Researcher: The target is an anti-anti-sigma factor from Actinosynnema, possibly a single domain of it: MRHHGRTPVVHVAGEVDLVSAPVLRGALDLALEHRPPVLVLDLREVRLLAVAGLAALTGACLRAGELTRLRVVATHHAVLRPLRVTALDRLVEVRPCLGEALAPF

The starting binder is this nanobody, with each chain numbered sequentially: QVQLVESGGRLVQTGGSLRLSCAASGDIFNINMMGWFRQAPGKEREFVAAINLIDGKEYYADSVAGRFTISRDNAKNTVALQMNSLKPEDTAIYYCAAKKKRLGRPTELYWGQGTQVTVSS

A model of the two together, with the target as the first chain:
């Protein structure tokens, strides 16, 4: 028996700061609308994840609750360090590549 | 801790078949899924197949669907991957993976050391 559900992927690039975080929040809200079992946030192209971006991610975690597991794809210190410092890496599943993030694990 | 030991990787010809096995040991009580990933030289590790140990549901990557079959072997914490109609593109190190169920926490993933599969022309 195979799992056939579609997993939404939100791709983010550049800097996520006060100006751009509302766009990210809107994309996350849209992706969570259908209550997918997993939502993947691809941050591999993010150069800066500022406090406003971290707040958007925190809000998405709270909105997702137990219904949606939030996964982040990241390898760069510009993303990994803020996630560790804020302990968001205890709330989301951090994966090193998109293929592992989309796996049913 | 969970230890995963893969076996069965070897050199085979295109069109051939191969069976990989993986046994889990150690703190295995909460393992609810086991499966396989692979990594070819110069590529990212990619998902191959998995089986949910609670309900038996099987998952396959599109690239292997219809050719590979995952099954639970004789023990609850042993899985096998039957690989048929092998292609040179299947050449990779195959890693066994296991997932523990954790209430209210991110998933814990465990990895084996890998077993080399080489498919020759």
């Amino acid at each position: 028996m195979r799992h056939h559900g579609r997993t939404p992927v939100v791709h983010v690039a550049g800097e996520v700061d006060l100006v751009s975080a509302p766009v990210l929040r809107g994309a996350l809200d849209l992706a969570l609308e259908h209550r997918p079992p997993v939502l993947v946030l691809d941050l591999r192209e993010v150069r800066l994840l500022a406090v406003a971006g971290l707040a958007a991610l925190t809000g998405a975690c709270l909105r997702a609750g137990e219904l949606t597991r939030l996964r982040v794809v990241a390898t760069h210190h510009a993303v990994l360090r803020p996630l560790r410092v804020t302990a968001l890496d205890r709330l989301v599943e951090v994966r090193p590549c998109l293929g592992e993030a989309l796996a049913p694990f | 801790q969970v230890q995963l030991v893969e076996s069965g990787g070897r050199l085979v010809q295109t069109g051939g078949s191969l069976r990989l096995s993986c046994a889990a040991s150690g703190d295995i009580f909460n393992i609810n899924m086991m499966g396989w990933f692979r990594q070819a030289p110069g590529k990212e590790r990619e998902f191959v197949a998995a089986i949910n140990l609670i309900d038996g549901k099987e998952y396959y990557a599109d690239s292997v669907a219809g050719r590979f079959t995952i099954s639970r072997d004789n023990a609850k914490n042993t899985v096998a991957l039957q690989m048929n109609s092998l292609k040179p593109e299947d050449t990779a190190i195959y890693y066994c993976a296991a997932k523990k169920k954790r209430l209210g926490r991110p998933t814990e993933l465990y990895w084996g050391q890998g077993t080399q599969v080489t498919v020759s022309s």

Modeller: Every structure and binding outcome here is a prediction, with no measurement behind it.

Researcher: Does the Y59S, P106T, L109F variant bind less or more avidly than the starting design?

Modeller: About equally avidly, by prediction, so the start remains the running best. The binder's S59 still meets target P104. In CDR3, T106 keeps target R90 but gives up proline's packing on L91, V92 and E93, while F109 reaches target R95 as well as F105. Losses and gains may offset each other.

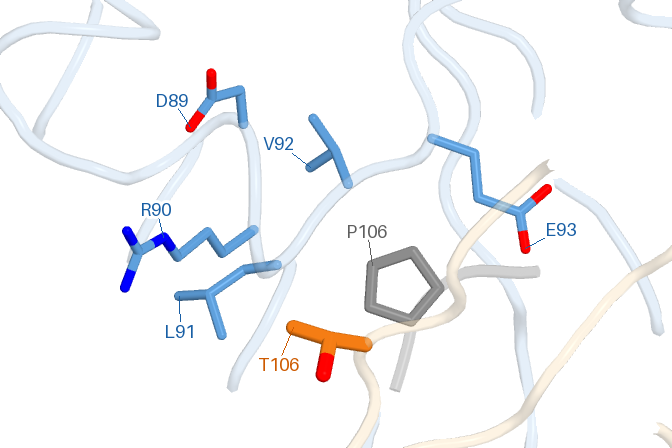
P106T near target D89, R90, L91, V92 and E93, with the old side chain gray, the new one orange and target residues blue. Only one of the repeated predictions is pictured each time, with dashes for its possible hydrogen bonds; the description keeps to bonds found in a majority of the models.

Researcher: Do G35N, K57A and L109F help or hurt?

Modeller: They hurt predicted binding badly, and no reliable pose emerges. The binder's G35 only grazes target F105, and its K57 has no steady partner. Since L109F is tolerated in the previous variant, suspicion falls on the other edits. Glycine has no side chain, so asparagine may crowd the target's ring.

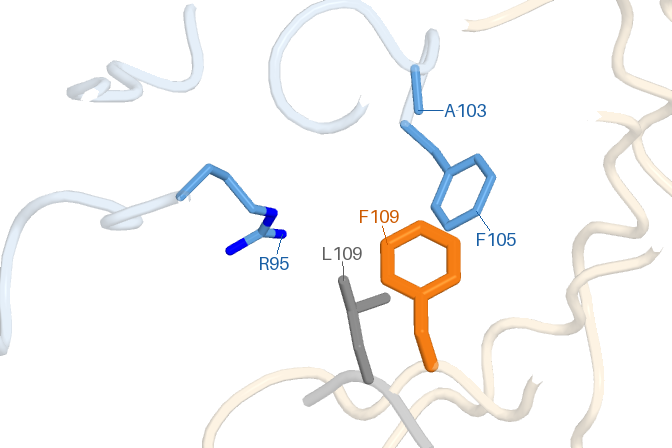
L109F beside target R95, A103 and F105.

Researcher: I'm thinking about T107N and E108K for the binder. Worth it?

Modeller: Not for binding; no real change is expected. In CDR3, T107 hydrogen-bonds to target E93, whereas N107 only brushes target R69 and E93. Binder position 108 has no lasting contact with either charge. That hydrogen bond seems dispensable here.

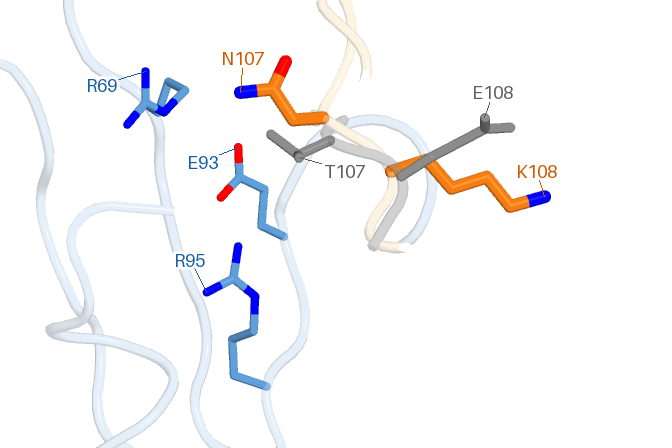
T107N and E108K with target R69, E93 and R95.

Researcher: Would the M33V, A97G variant bind less well than the running best?

Modeller: Yes, less well in the prediction, and its placement is uncertain. M33 in CDR1 and A97 in CDR3 both rest against target F105. Shortening them probably removes nonpolar surface around that ring, though I can't separate their effects.

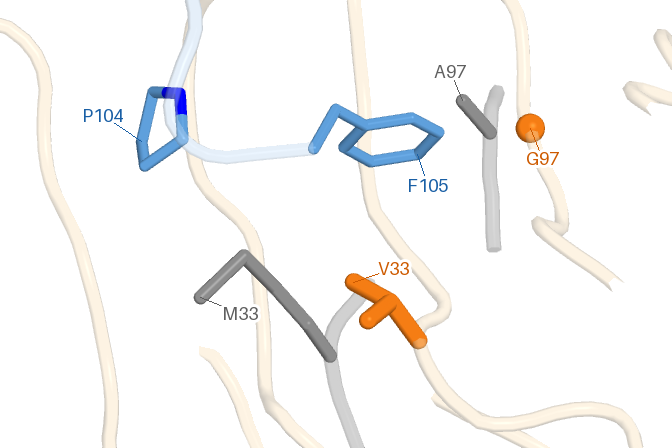
M33V and A97G with target P104 and F105.

Researcher: What's the verdict on E58D with T107E?

Modeller: Neutral. Computed binding is about unchanged, so the start stays. Position 58 in CDR2 has no steady contact either way. The binder's E107 trades the hydrogen bond to target E93 for a salt bridge with R69, but sits near E93's negative charge. Binder K99 gains a salt bridge to target E93 while approaching the positive R71 and R95. Attraction and repulsion may cancel.

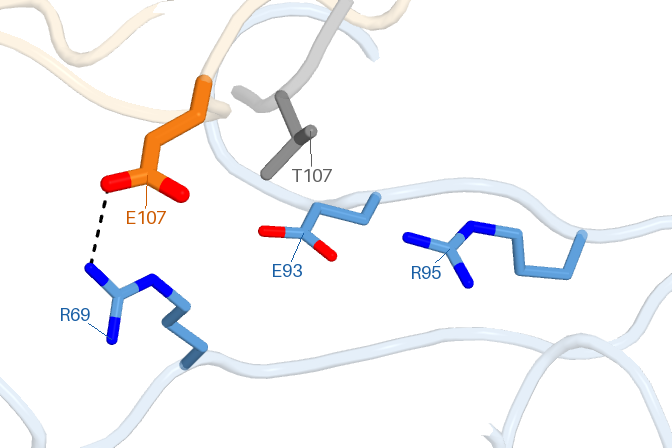
T107E among target R69, E93 and R95.

Researcher: Does the G35Y, Y59F variant bind less or more avidly than the running best?

Modeller: Less avidly, as modelled, with no dependable pose. Y59 in CDR2 lies against target P104, and phenylalanine removes only its hydroxyl. Putting a whole ring at binder position 35, right beside target F105, seems the likelier problem.

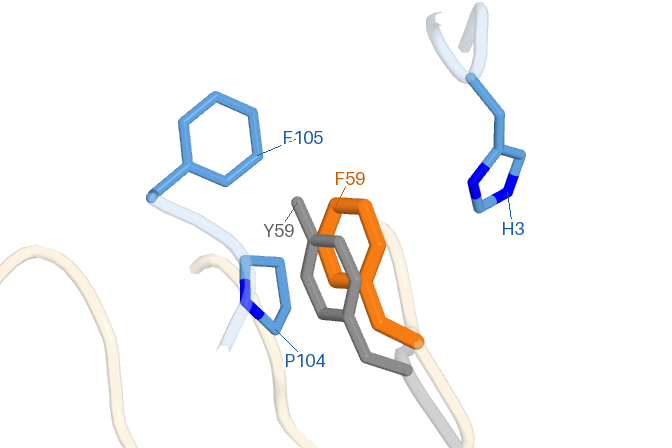
Y59F near target H3, P104 and F105.

Researcher: Do M33L, R102Y and T107N help or hurt?

Modeller: They help predicted binding, and all three enter the running best. The binder's L33 reaches target P104 as well as F105. In CDR3, Y102 and R105 gain backbone hydrogen bonds with target R69, while N107 hydrogen-bonds to R69 and makes a backbone bond with target E93. Binder K99 now bonds to the backbone of target P104 and is no longer close to R69's like charge.

Removing a positive charge may help the loop settle against that arginine. T107N brought no gain alongside E108K, so any contribution it makes seems to depend on context.

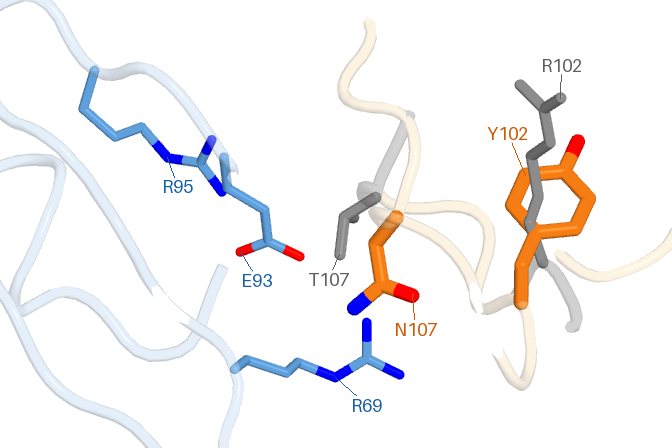
T107N and R102Y with target R69, E93 and R95.

Researcher: I'm considering K101Y and L103R. Worth it?

Modeller: Probably, yes. A gain in binding is predicted, and both are carried forward. In CDR3, L103 has no steady partner, but R103 lies against target E66 and forms a salt bridge with it. Binder position 101 only skims target R69 before and after. The new charge pair is the most visible explanation, though neither edit is tested alone.

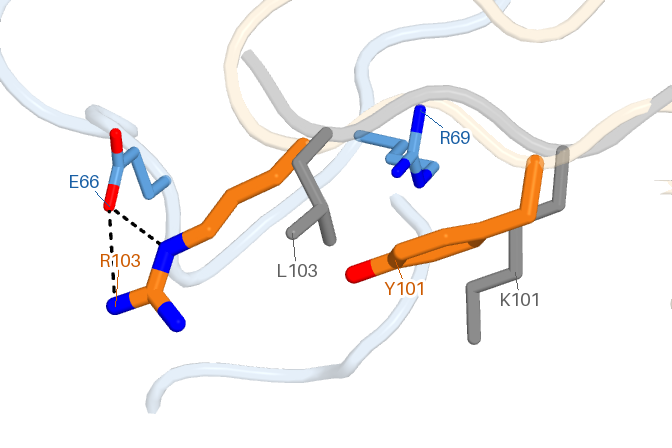
L103R and K101Y with target E66 and R69.

Researcher: Would the E58K, Y102T, L109R variant bind less well than the running best?

Modeller: Yes, it's expected to bind less well. The binder's K58 finds no partner, and T102 preserves the backbone bond to target R69. Binder R109 keeps leucine's packing on target R95 and F105 and adds a salt bridge to E100, but brings positive charge beside R95. That repulsion may outweigh the bridge.

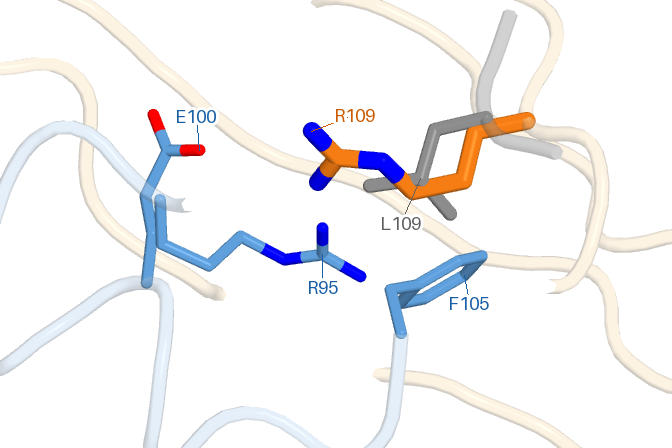
L109R among target R95, E100 and F105.

Researcher: What's the verdict on L33V, K57R and E58T?

Modeller: Unfavourable, with much weaker predicted binding. The binder's shorter V33 holds target F105 but loses P104, and binder K99 loses its bond to that proline's backbone. Neither new CDR2 residue has a steady contact. Framework F37 and W111 pick up packing on target E100, apparently too little to compensate. I suspect leucine's reach matters.

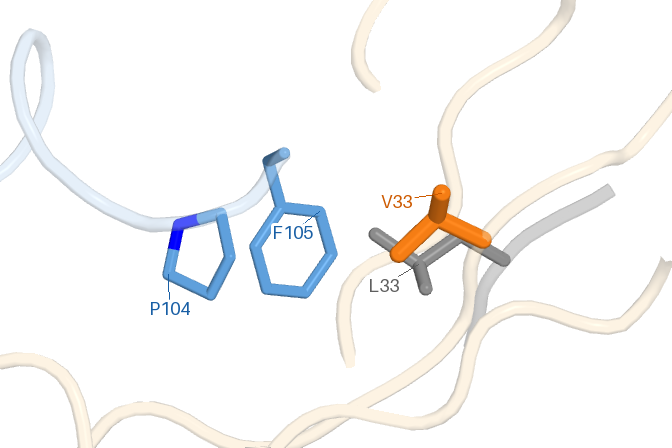
L33V beside target P104 and F105.

Researcher: Can you tell me whether the I31V, N32D, K99R variant binds less or more avidly than the running best?

Modeller: More avidly, by prediction, and it becomes the running best. CDR1 positions 31 and 32 make no steady contact before or after. The binder's R99 does what lysine did, bonding to the backbone of target P104 and lying against F105, near R71's like charge. Framework F37 regains target E100. Arginine's flat, charged end may suit the neighbouring ring, but the contacts don't clearly explain the gain.

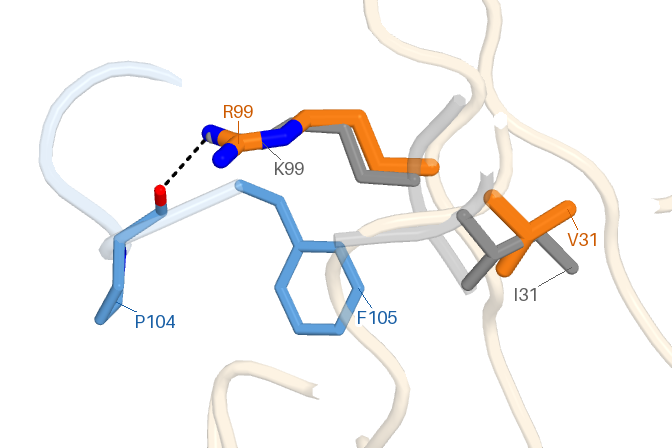
K99R and I31V with target P104 and F105.

Researcher: Do A98I, R99Q and R105K help or hurt?

Modeller: They hurt, with a large computed loss. The binder's Q99 still touches target F105 but drops the hydrogen bond to P104. Elsewhere in CDR3, I98 grazes target F105 as alanine did, and K105 retains the backbone bond to target R69. The lost bond is a plausible cause, although extra bulk at 98 could also strain the loop.

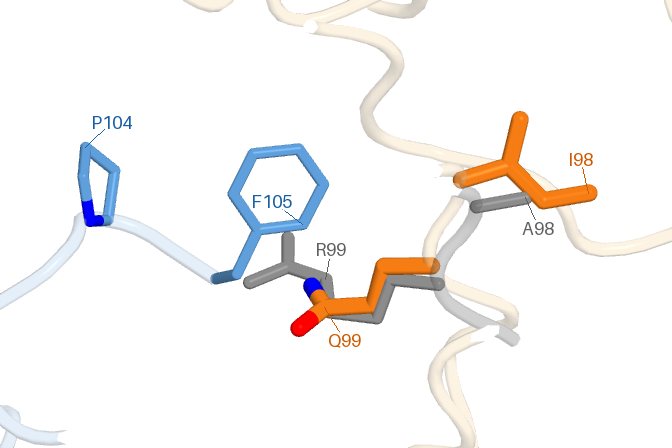
R99Q and A98I with target P104 and F105.

Researcher: How about L33D and Y101T for the binder? Worth it?

Modeller: Probably not; binding is predicted to fall sharply, and the pose shifts. The binder's D33 loses target P104 and places a charge against F105, which probably suits that nonpolar ring poorly. Binder T101 lacks tyrosine's faint touch on target R69. The hydrogen bonds from binder R99 to target P104 and from binder Y102 to target R69 also disappear.

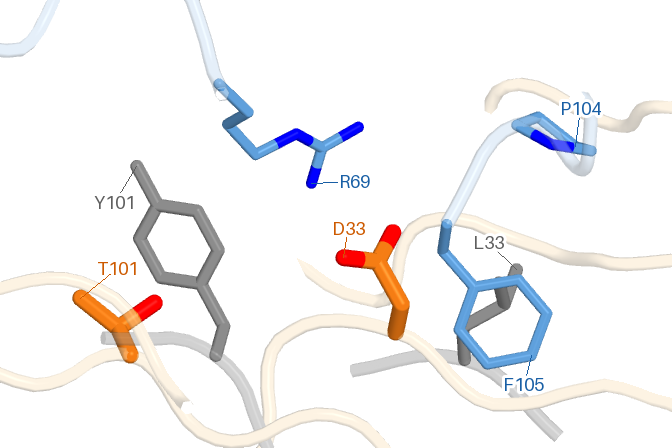
L33D and Y101T with target R69, P104 and F105.

Researcher: Would the A98Y, P106V, L109Y variant bind less well than the running best?

Modeller: Yes, far less well, as modelled. The contacts don't account for it. In CDR3, Y98 still just brushes target F105, V106 adds target E93 to the packing on R90 through V92, and Y109 adds a hydrogen bond to target R95. Added bulk or the loss of proline's rigidity might carry a cost within the binder.

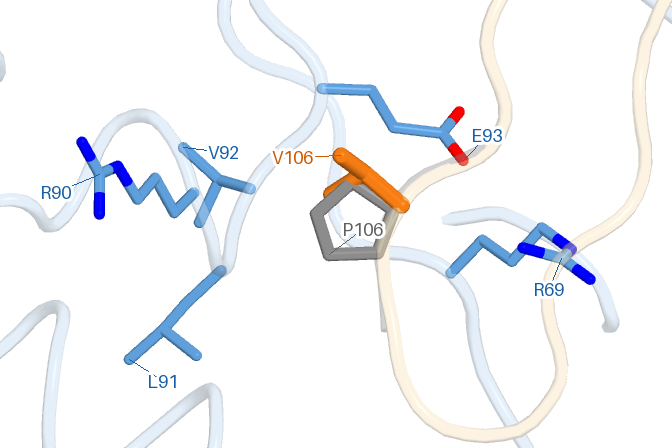
P106V near target R69, R90, L91, V92 and E93.

Researcher: What's the verdict on R99W with Y102D?

Modeller: Unfavourable: predicted binding is far weaker, and the binder can't be placed with confidence. In the running best, R99 bonds to the backbone of target P104, and Y102 has a backbone bond with target R69. Rigid tryptophan may be unable to stand in for arginine, and aspartate may disturb the loop, but both ideas are guesses.

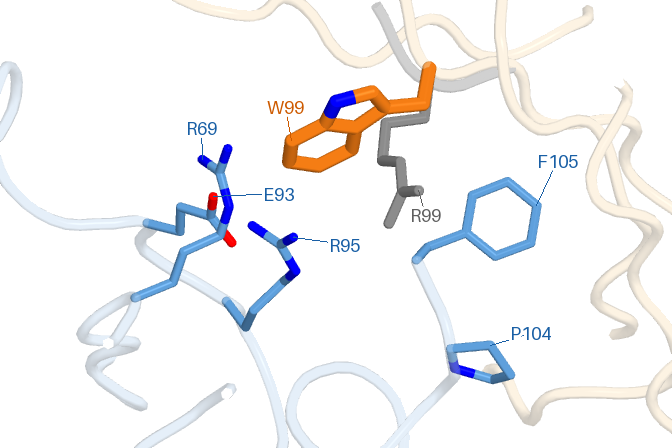
R99W, with the variant laid onto the earlier design's pose, near target R69, E93, R95, P104 and F105.

Researcher: Does the L33I, R99Y, Y101R variant bind less or more avidly than the running best?

Modeller: Much less avidly, by prediction. The binder's I33 keeps target F105 but misses P104. Binder Y99 gives up the bond to P104 and instead hydrogen-bonds to target R69 and E93, while R101 in the same loop has no steady partner. Binder Y102 and R105 lose their backbone bonds to R69, and binder R103 loses its bridge to target E66. The new bonds seem to come at the expense of the wider CDR3 arrangement.

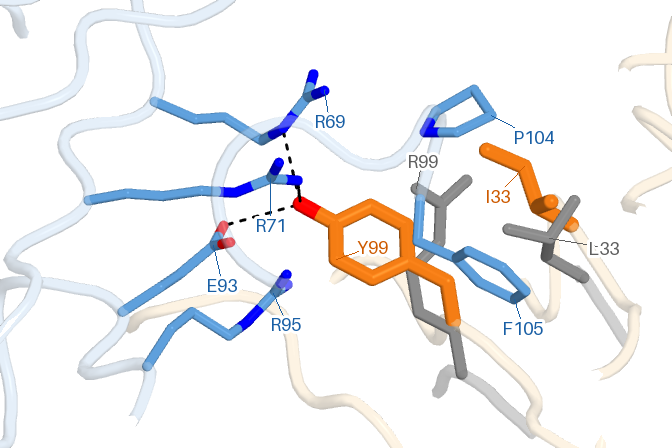
R99Y and L33I with target R69, R71, E93, R95, P104 and F105.

Researcher: Do G35R, Y59W and R103S help or hurt?

Modeller: They hurt modelled binding severely, leaving no trustworthy pose. Serine at binder 103 can't form the salt bridge to target E66, and tryptophan enlarges the CDR2 ring facing target P104. Arginine at binder 35 may crowd target F105, which fits the uncertain poses with asparagine and tyrosine there.

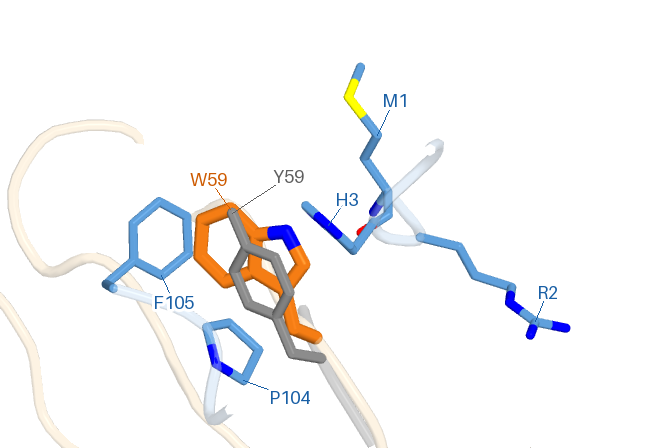
Y59W near target M1, R2, H3, P104 and F105.

Researcher: I'm thinking about Y59W with Y101L. Worth it?

Modeller: Probably not; binding is predicted to fall, so the running best stands. The binder's W59 still rests on target P104, L101 skims target R69 as tyrosine did, and binder P106 adds packing on target E93. These contacts offer no clear reason for the drop.

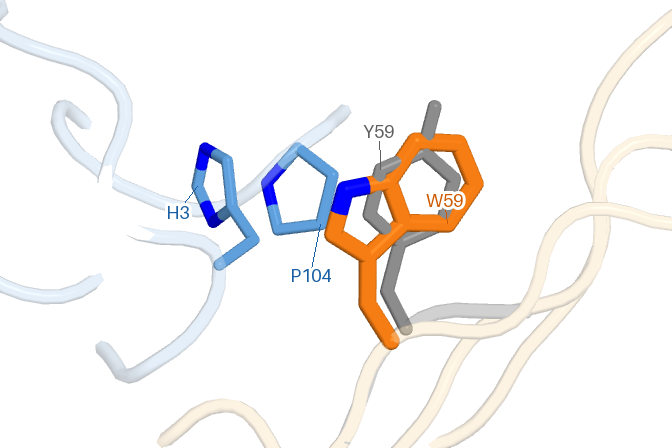
Y59W beside target H3 and P104.

Researcher: Which design is best overall?

Modeller: The one carrying I31V, N32D, M33L, K99R, K101Y, R102Y, L103R and T107N. It has a confidently modelled interface and is predicted to bind far better than the start: QVQLVESGGRLVQTGGSLRLSCAASGDIFNVDLMGWFRQAPGKEREFVAAINLIDGKEYYADSVAGRFTISRDNAKNTVALQMNSLKPEDTAIYYCAARKYYRGRPNELYWGQGTQVTVSS

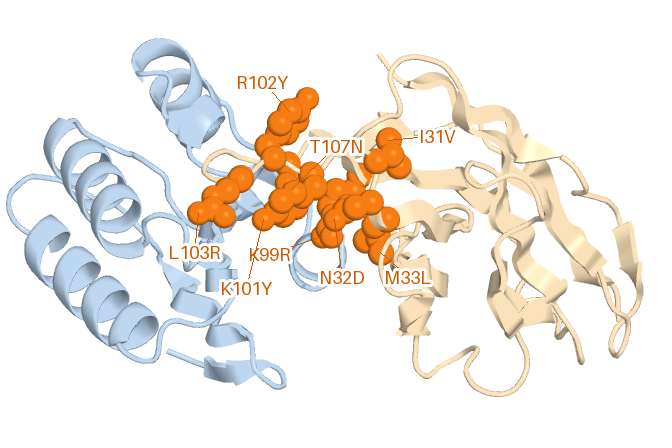
The whole final complex, with the target pale blue, the binder pale orange and side chains that differ from the start as orange spheres.

Researcher: What does this target want from a binder?

Modeller: The predictions favour a close, largely nonpolar fit around target P104 and F105, supplied by binder L33, F37, F47, A50, Y59, A97 and L109. Of the residues tried at 33, only leucine reaches both. Binder 99 suits arginine or lysine, long donors able to bond to the backbone of P104, with arginine in the best design. Framework R45 pairs with target E100.

They also favour a CDR3 that holds target R69 through N107 and the backbone bonds of Y102 and R105, offers R103 to target E66, and lays P106 against target R90 through V92.

Because the edits come in groups, the cautions are inferences. In the binder, the predictions favour keeping glycine at 35 and alanine at 97 and 98, and avoiding valine, isoleucine or aspartate at 33, tryptophan at 59, glutamine or aromatics at 99, and arginine or tyrosine at 109.